# Side-chain swaps in a minibinder for a Corynebacterium cell division protein

The target is a Corynebacterium cell division protein, or possibly one domain of it: MEPLNPVQIERDLRETNQRIYKGVEIVSKRYAEFLKAKSEYEDAQAHALLAAEGSIKDKEAQATIATKESRDARDVADAAYRRAKDLLRAVEGEQSALQTISAGIRQAYAGAHHGTP

The starting design is a 76-residue minibinder: MEEAELKIDKIEQDFIFAAADEFIKSLDKLEKEGDPAGDRILEELQSALDRLREEAVAKMLEAVEEAKKEEAAAAQ

In silico complex, binder last:
């Protein structure tokens, strides 16, 4: 038995998982930032409508103009979250793919190596 | 063959670690450059991951071939 090898492999997996968990935490933080920006935009829109004057269409136009910055901030936060999520999905997909390939290589070699029932 | 399997395990772990590093680097780039760079950053990450995967697979196959040669030599 080579105790160093199995123990080292398990330790390396834990360290790698901790790095992925850090990245997941970053993605989750960006989602929370998006929700905050969305809430701030919705509040700003409501206040702008209440302060606007004229017809319903005039009020909507005024509110749209007045809330451009908060609307853009929401959209920026939404994009930041989606980009971080896309990066995470790419990494998780490649790690899963390699693990599948590794298992196949081991099975093919183990089958040829044993050669007996 | 246990040596080849141990090498394959190590190669897999090195890949997973390197891929996680590329992910964190990509998140840092996104933070610094902002959303307009997002498509480029994703493409760069995908390309880096493809290269890492190809290198890891090549090393795994090499480890198997080395084990086969050692078994053939020992069998003489």
């Amino acid at each position: 038995m080579e105790p160093l090898n199995p123990v080292q492999i398990e330790r390396d997996l834990r360290e790698t998982n901790q790095r992925i968990y850090k990245g997941v935490e970053i993605v989750s933080k960006r989602y929370a930032e998006f929700l905050k920006a969305k809430s701030e935009y919705e509040d700003a829109q409501a206040h702008a409508l209440l302060a606007a004057e004229g017809s319903i269409k005039d009020k909507e136009a005024q509110a749209t103009i007045a809330t451009k910055e908060s609307r853009d901030a929401r959209d920026v936060a939404d994009a930041a979250y989606r980009r971080a999520k896309d990066l995470l999905r790419a990494v998780e997909g490649e790690q899963s793919a390699l693990q599948t390939i590794s298992a196949g290589i081991r099975q093919a070699y183990a089958g040829a190596h044993h050669g007996t029932p | 063959m246990e040596e080849a399997e141990l090498k394959i395990d190590k190669i897999e772990q090195d890949f997973i670690f390197a891929a996680a590093d590329e992910f964190i680097k990509s998140l840092d780039k996104l933070e610094k450059e902002g959303d307009p760079a997002g498509d480029r950053i994703l493409e760069e990450l995908q390309s880096a991951l493809d290269r890492l995967r190809e290198e890891a697979v090549a090393k795994m196959l090499e480890a198997v071939e080395e084990a086969k040669k050692e078994e053939a030599a020992a069998a003489q």

The site is a long, mostly helical surface. Target residues L87, L88, V91, L98, I101 and I105 form a hydrophobic strip, bordered by charged residues such as R19, R83, E94 and R106. The binder lays two helices along it. Every structure and outcome here comes from computation rather than measurement. Each design is made from the best one so far, the incumbent, and its swaps carry forward only if it takes the incumbent's place.

1. In the L6V variant, predicted binding is about as strong as in the starting design. Neither leucine nor the shorter valine makes steady contact with the target from this position in binder helix 1, which probably explains the tie. The start remains the incumbent.

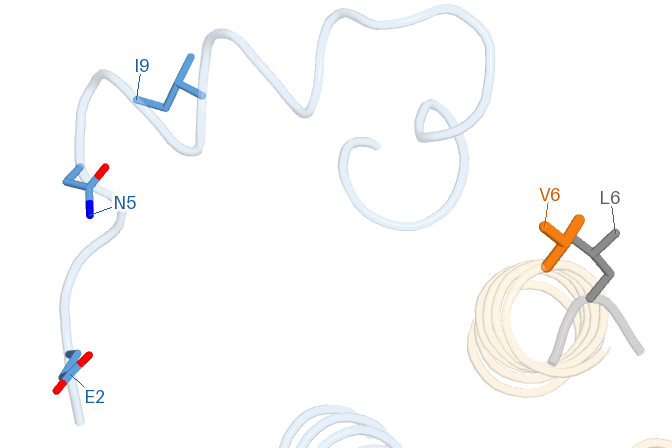
L6V near target E2, N5 and I9, with the old side chain gray, the new one orange and target residues blue. Here and below, any dashes link polar atoms that lie close in one sampled model; a bond that most other predictions lack is treated as absent in the text.

2. Here R53Y and M60W, both in helix 2, sharply lower predicted binding. Binder position 53 trades a salt bridge with target E94 for packing against target E94, A97, L98 and I101. The tryptophan keeps methionine's contacts with target L98, S102 and I105 and adds I101, but binder A56, V57 and L61 lose their contacts. The large rings may prop the helix away from the strip.

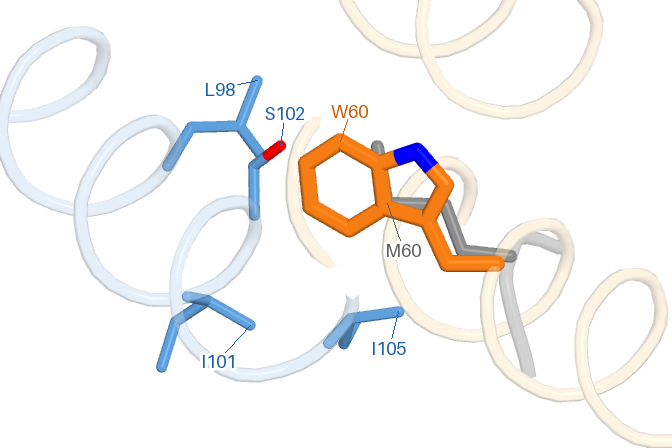
M60W with target L98, I101, S102 and I105.

3. With I24L, predicted binding moves upward. Isoleucine at this helix 1 position only grazes target R19 and G23, whereas leucine rests against target R19 and K22. Leucine branches farther from the backbone, which may help it reach the hydrocarbon stems of these charged residues, and it generally suits helices better. This design becomes the incumbent.

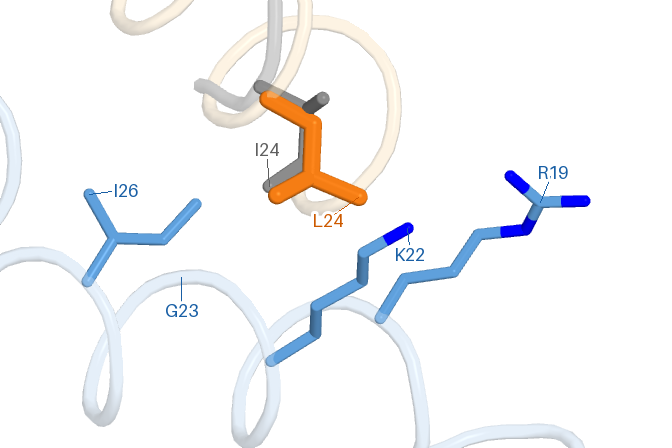
I24L with target R19, K22, G23 and I26.

4. In the L49P variant, predicted binding is far weaker than in the incumbent. The leucine sits within helix 2, against target A90, V91 and E94, and the variant cannot be placed reliably on the target. Proline lacks the backbone hydrogen that a helix needs, so it probably distorts the helix as well as removing hydrophobic packing.

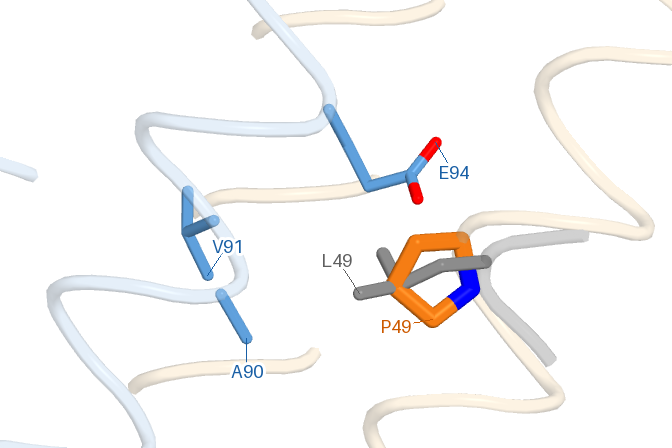
L49P with target A90, V91 and E94.

5. Here M60Q greatly lowers predicted binding. The methionine lies against target L98, S102 and I105, and with glutamine no dependable complex emerges. Glutamine is similar in length, but its polar amide is costly to bury. Read alongside design 2, this suggests that the position needs a hydrophobic side chain of modest bulk.

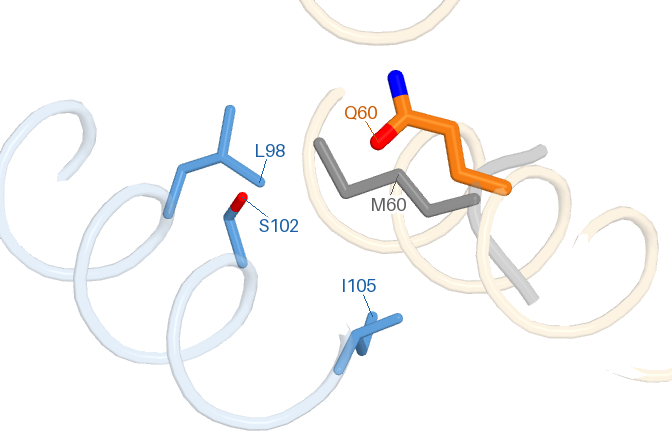
M60Q, overlaid on the earlier pose, with target L98, S102 and I105.

6. With A4L, predicted binding stays level. Alanine and leucine both touch target Y109 from near the binder's N-terminus, while contact with target Q95 passes from binder F15 to I16. The larger side chain finds no new partner, which may be why it adds nothing.

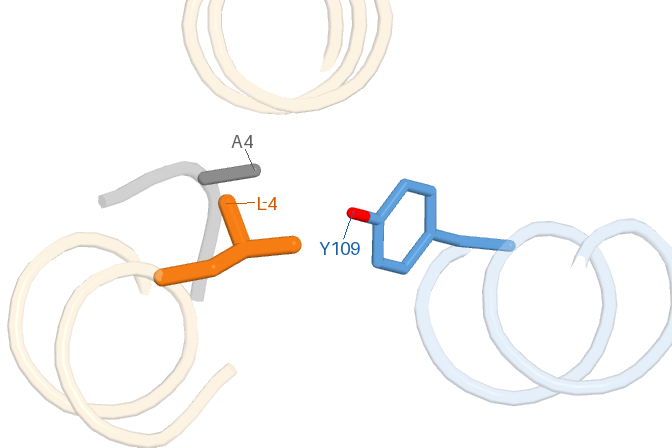
A4L with target Y109.

7. In the variant with Q13E, A20I and L27Y, all in helix 1, predicted binding is far weaker. In the incumbent, binder Q13 brushes target L13 and T16, binder A20 meets target R19 and I20, and binder L27 nestles among target G23, I26, A84 and L87. The variant's placement is uncertain. Crowding at position 20 or 27 is plausible, but the swaps cannot be separated.

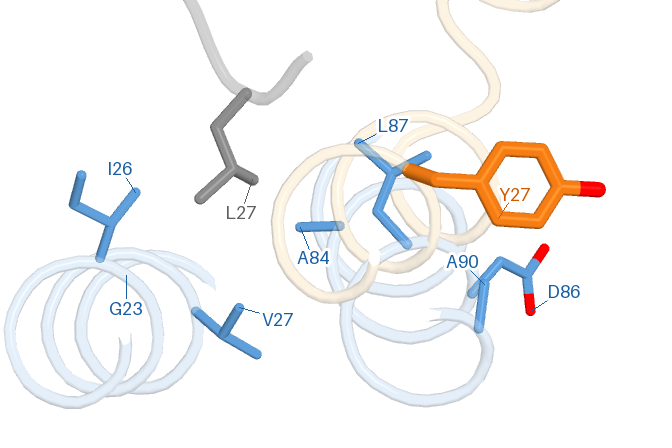
L27Y, overlaid on the earlier pose, with target G23, I26, V27, A84, D86, L87 and A90.

8. Here D21T and V64Y keep predicted binding steady. Threonine in helix 1 gives up aspartate's salt bridge with target R19. Tyrosine in helix 2 keeps valine's contact with target Y109 and also reaches I105 and R106. Binder D35 exchanges its salt bridge with target R83 for contact with target A80. The gains and losses may cancel.

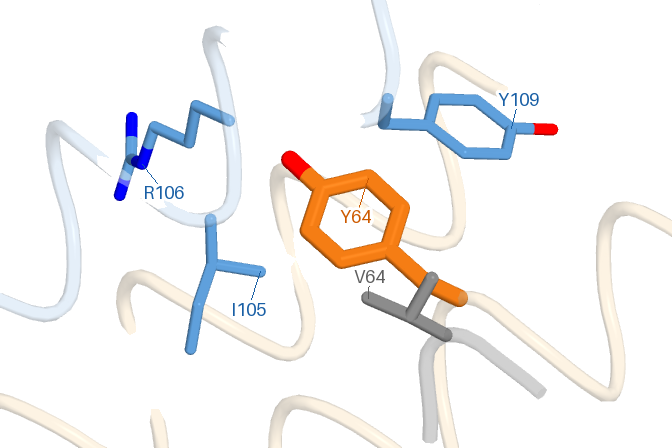
V64Y with target I105, R106 and Y109.

9. With F15Q and L27F, predicted binding falls steeply, and the binder's position becomes unreliable. Glutamine removes a helix 1 ring that covers target E94, Q95 and L98, while phenylalanine puts a ring where leucine fits among target G23, I26, A84 and L87. Both designs with an aromatic residue at binder position 27 fare badly, suggesting limited room, although neither isolates that swap.

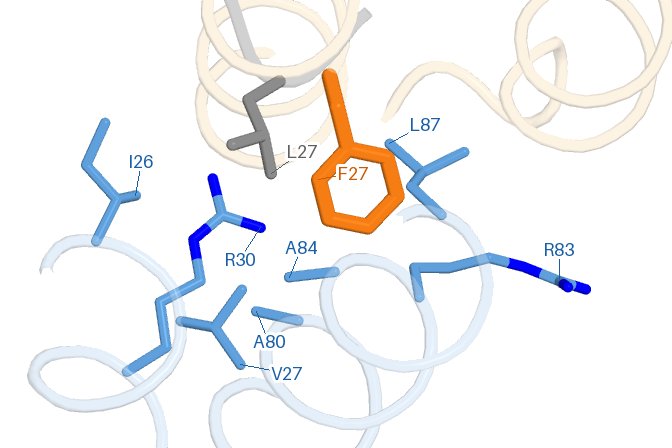
L27F, overlaid on the earlier pose, with target I26, V27, R30, A80, R83, A84 and L87.

10. In the F23L variant, predicted binding is about as strong as in the incumbent. Leucine in helix 1 loses phenylalanine's contact with target G23 but still covers target L87, L88 and V91, and binder Q46 gains a hydrogen bond to target E94. Hydrophobic coverage seems to matter more here than the ring itself.

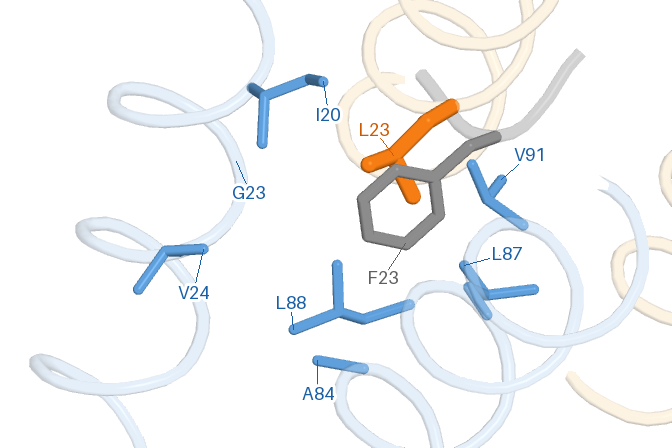
F23L with target I20, G23, V24, A84, L87, L88 and V91.

11. Here E12Q leaves predicted binding about the same. Glutamine in helix 1 keeps glutamate's hydrogen bond and packing with target S102, and replaces the salt bridge to target R106 with a hydrogen bond. Binder L24 also loses touch with target R19. A neutral polar group appears sufficient at position 12.

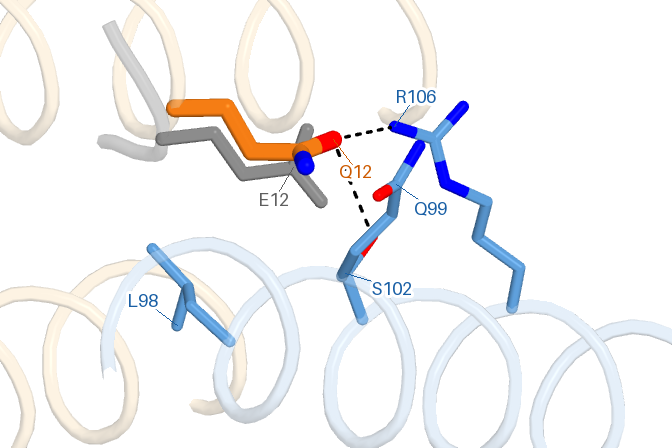
E12Q with target L98, Q99, S102 and R106.

12. With E5D, predicted binding holds level. Glutamate, early in helix 1, hardly reaches target R106, whereas aspartate forms a salt bridge with it. Binder D9 and E12 already pair with that arginine, so another acidic partner may have little to add.

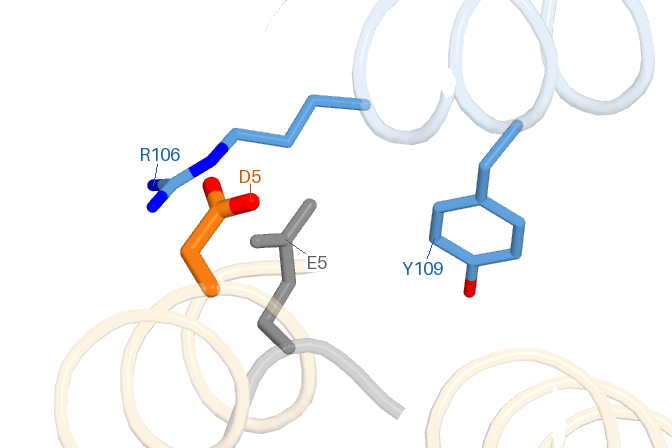
E5D with target R106 and Y109.

13. In the D39S variant, predicted binding roughly matches the incumbent's. Serine in helix 2 makes a hydrogen bond to target R83 in place of aspartate's salt bridge. Nearby, binder D35 shifts its own salt bridge from target R83 to R30. This polar edge seems able to rearrange at little cost.

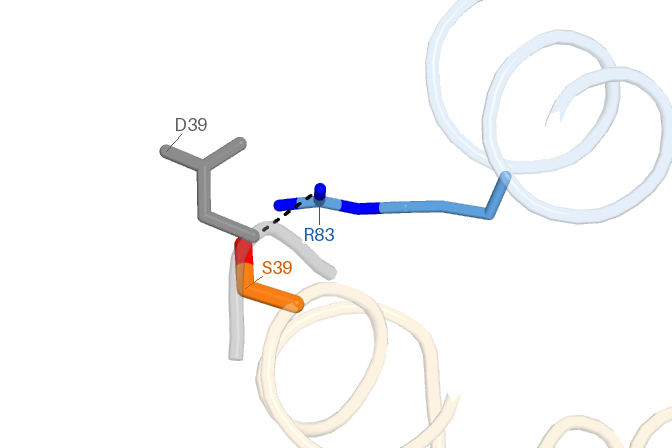
D39S with target R83.

14. Here I8E and D39E sharply lower predicted binding. In the incumbent, the helix 1 isoleucine leans on target R106 and the aspartate pairs with target R83. The variant yields no trustworthy arrangement. Since position 39 tolerates serine, replacing a hydrophobic side chain with a charge at position 8 is the likelier cause, though it is not tested alone.

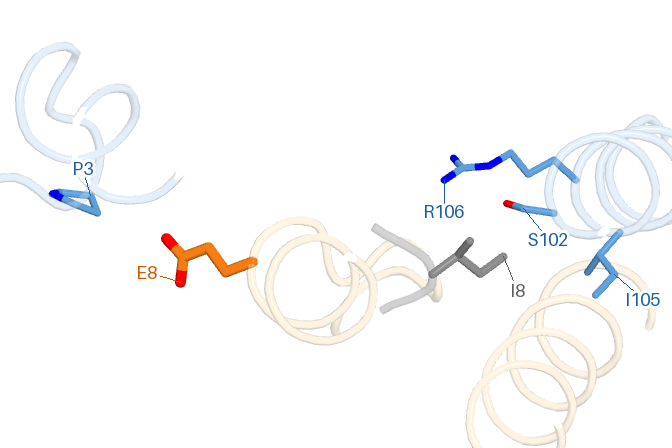
I8E, overlaid on the earlier pose, with target P3, S102, I105 and R106.

15. With F17M and D35V, predicted binding rises. Methionine in helix 1 keeps phenylalanine's contact with target R19 but loses T16. Valine, early in helix 2, gives up a salt bridge with target R83 and packs against target A80 as well as A79. Binder I16 and L42 gain contacts with target Q95 and R83, respectively. A small hydrophobic residue plausibly suits the alanine patch, although neither swap can claim the credit alone. This design becomes the incumbent.

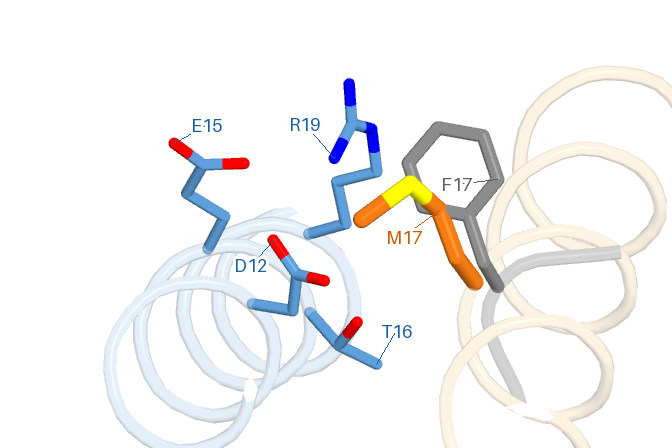
F17M with target D12, E15, T16 and R19.

16. In the variant with I8L, D9A and K68I, predicted binding is about as strong as in the incumbent. Leucine preserves the packing against target R106, and isoleucine in helix 2 preserves that against target Y109. Alanine drops a salt bridge with target R106, but binder E5 forms one, perhaps compensating.

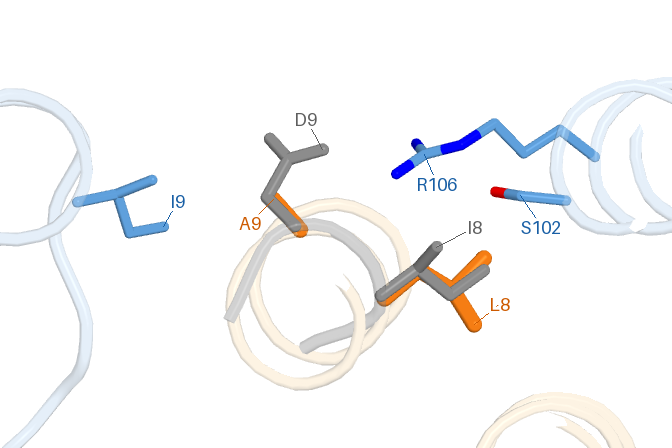
I8L and D9A with target I9, S102 and R106.

17. Here A4S, I16K and D50S raise predicted binding. Binder S4 skims target Y109, where the incumbent's alanine has no steady contact. Lysine in helix 1 loses isoleucine's contact with target T16, but keeps target Q95 and adds a backbone hydrogen bond with it. In helix 2, D50S removes a negative charge beside target E94, and binder R53 now also packs against that glutamate. Relief of repulsion is a reasonable explanation, but no swap is isolated. This design becomes the incumbent.

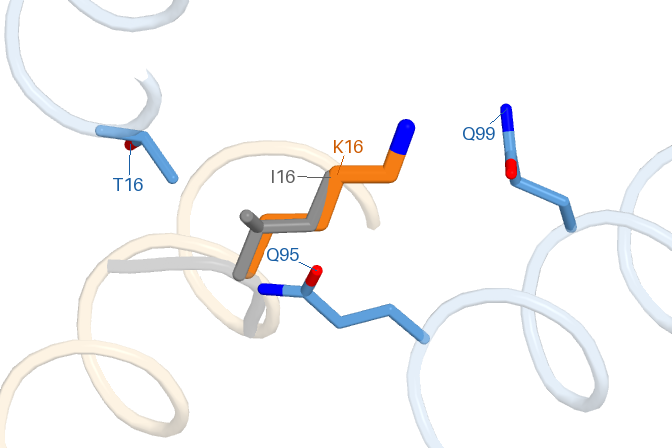
I16K with target T16, Q95 and Q99.

18. With M1L, A19V and D39Y, predicted binding shows no clear movement. The binder's first residue keeps target H113 and trades target A110 for Y109. Valine in helix 1 settles against target V91 and Q95, which alanine only brushes. Tyrosine loses the salt bridge with target R83 and finds no steady partner, again suggesting that this bridge is dispensable.

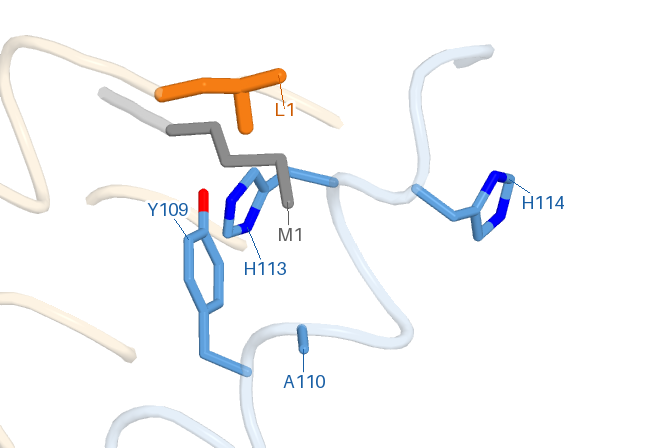
M1L with target Y109, A110, H113 and H114.

19. In the variant with L6Y and L24E, predicted binding is far weaker. Binder L6 touches target L4 in this incumbent, whereas tyrosine only grazes target I9, and binder K7 loses target L4 too. Glutamate replaces leucine's packing against target R19 and K22 with a salt bridge to R19. Together with design 3, this suggests that packing is worth more than charge pairing at position 24, although L6Y may share the blame.

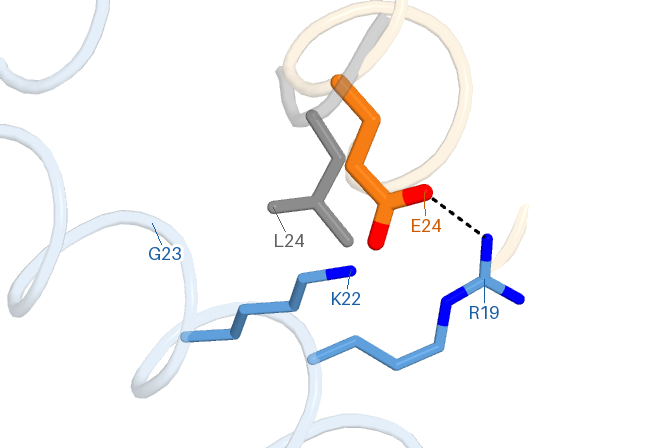
L24E with target R19, K22 and G23.

The best overall is design 17, which carries A4S, I16K, F17M, I24L, D35V and D50S and is predicted to bind far better than the start: MEESELKIDKIEQDFKMAAADEFLKSLDKLEKEGVPAGDRILEELQSALSRLREEAVAKMLEAVEEAKKEEAAAAQ

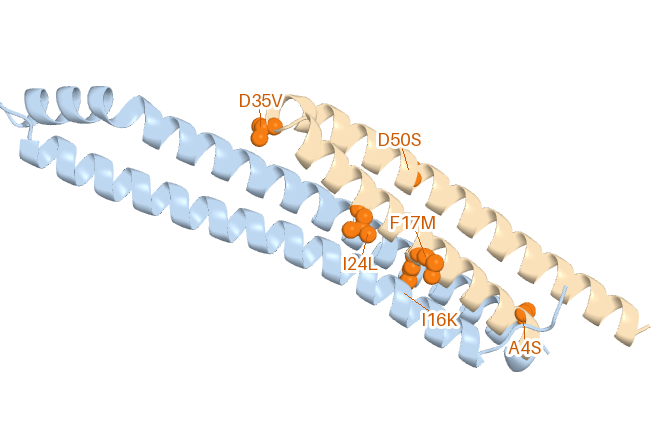
The final complex, with the target pale blue, the binder pale orange and side chains that differ from the start as orange spheres.

For this target, the predictions favor two unbroken helices that cover the hydrophobic strip with closely fitting side chains. Binder L49 against target A90, V91 and E94, and binder M60 against target L98, S102 and I105, appear central, although proline is a harsh test of position 49. Combined swaps also argue for keeping binder F15, L27 and an aliphatic residue at position 8. Binder position 23 accepts phenylalanine or leucine.

Around that core, the predictions favor leucine at binder position 24, against target R19 and K22, the only gain traced to a single swap. They favor binder M17 with V35, and S4 with K16 and S50, as groups, consistent with covering target A79 and A80 and keeping negative charge away from target E94. Individual salt bridges to target R83 and R106 appear replaceable.

The predictions argue against proline within helix 2 and a polar residue at binder position 60. Less certainly, because the swaps come in combination, they disfavor large rings at binder positions 27, 53 and 60, and polar or charged replacements at 8, 15 and 24.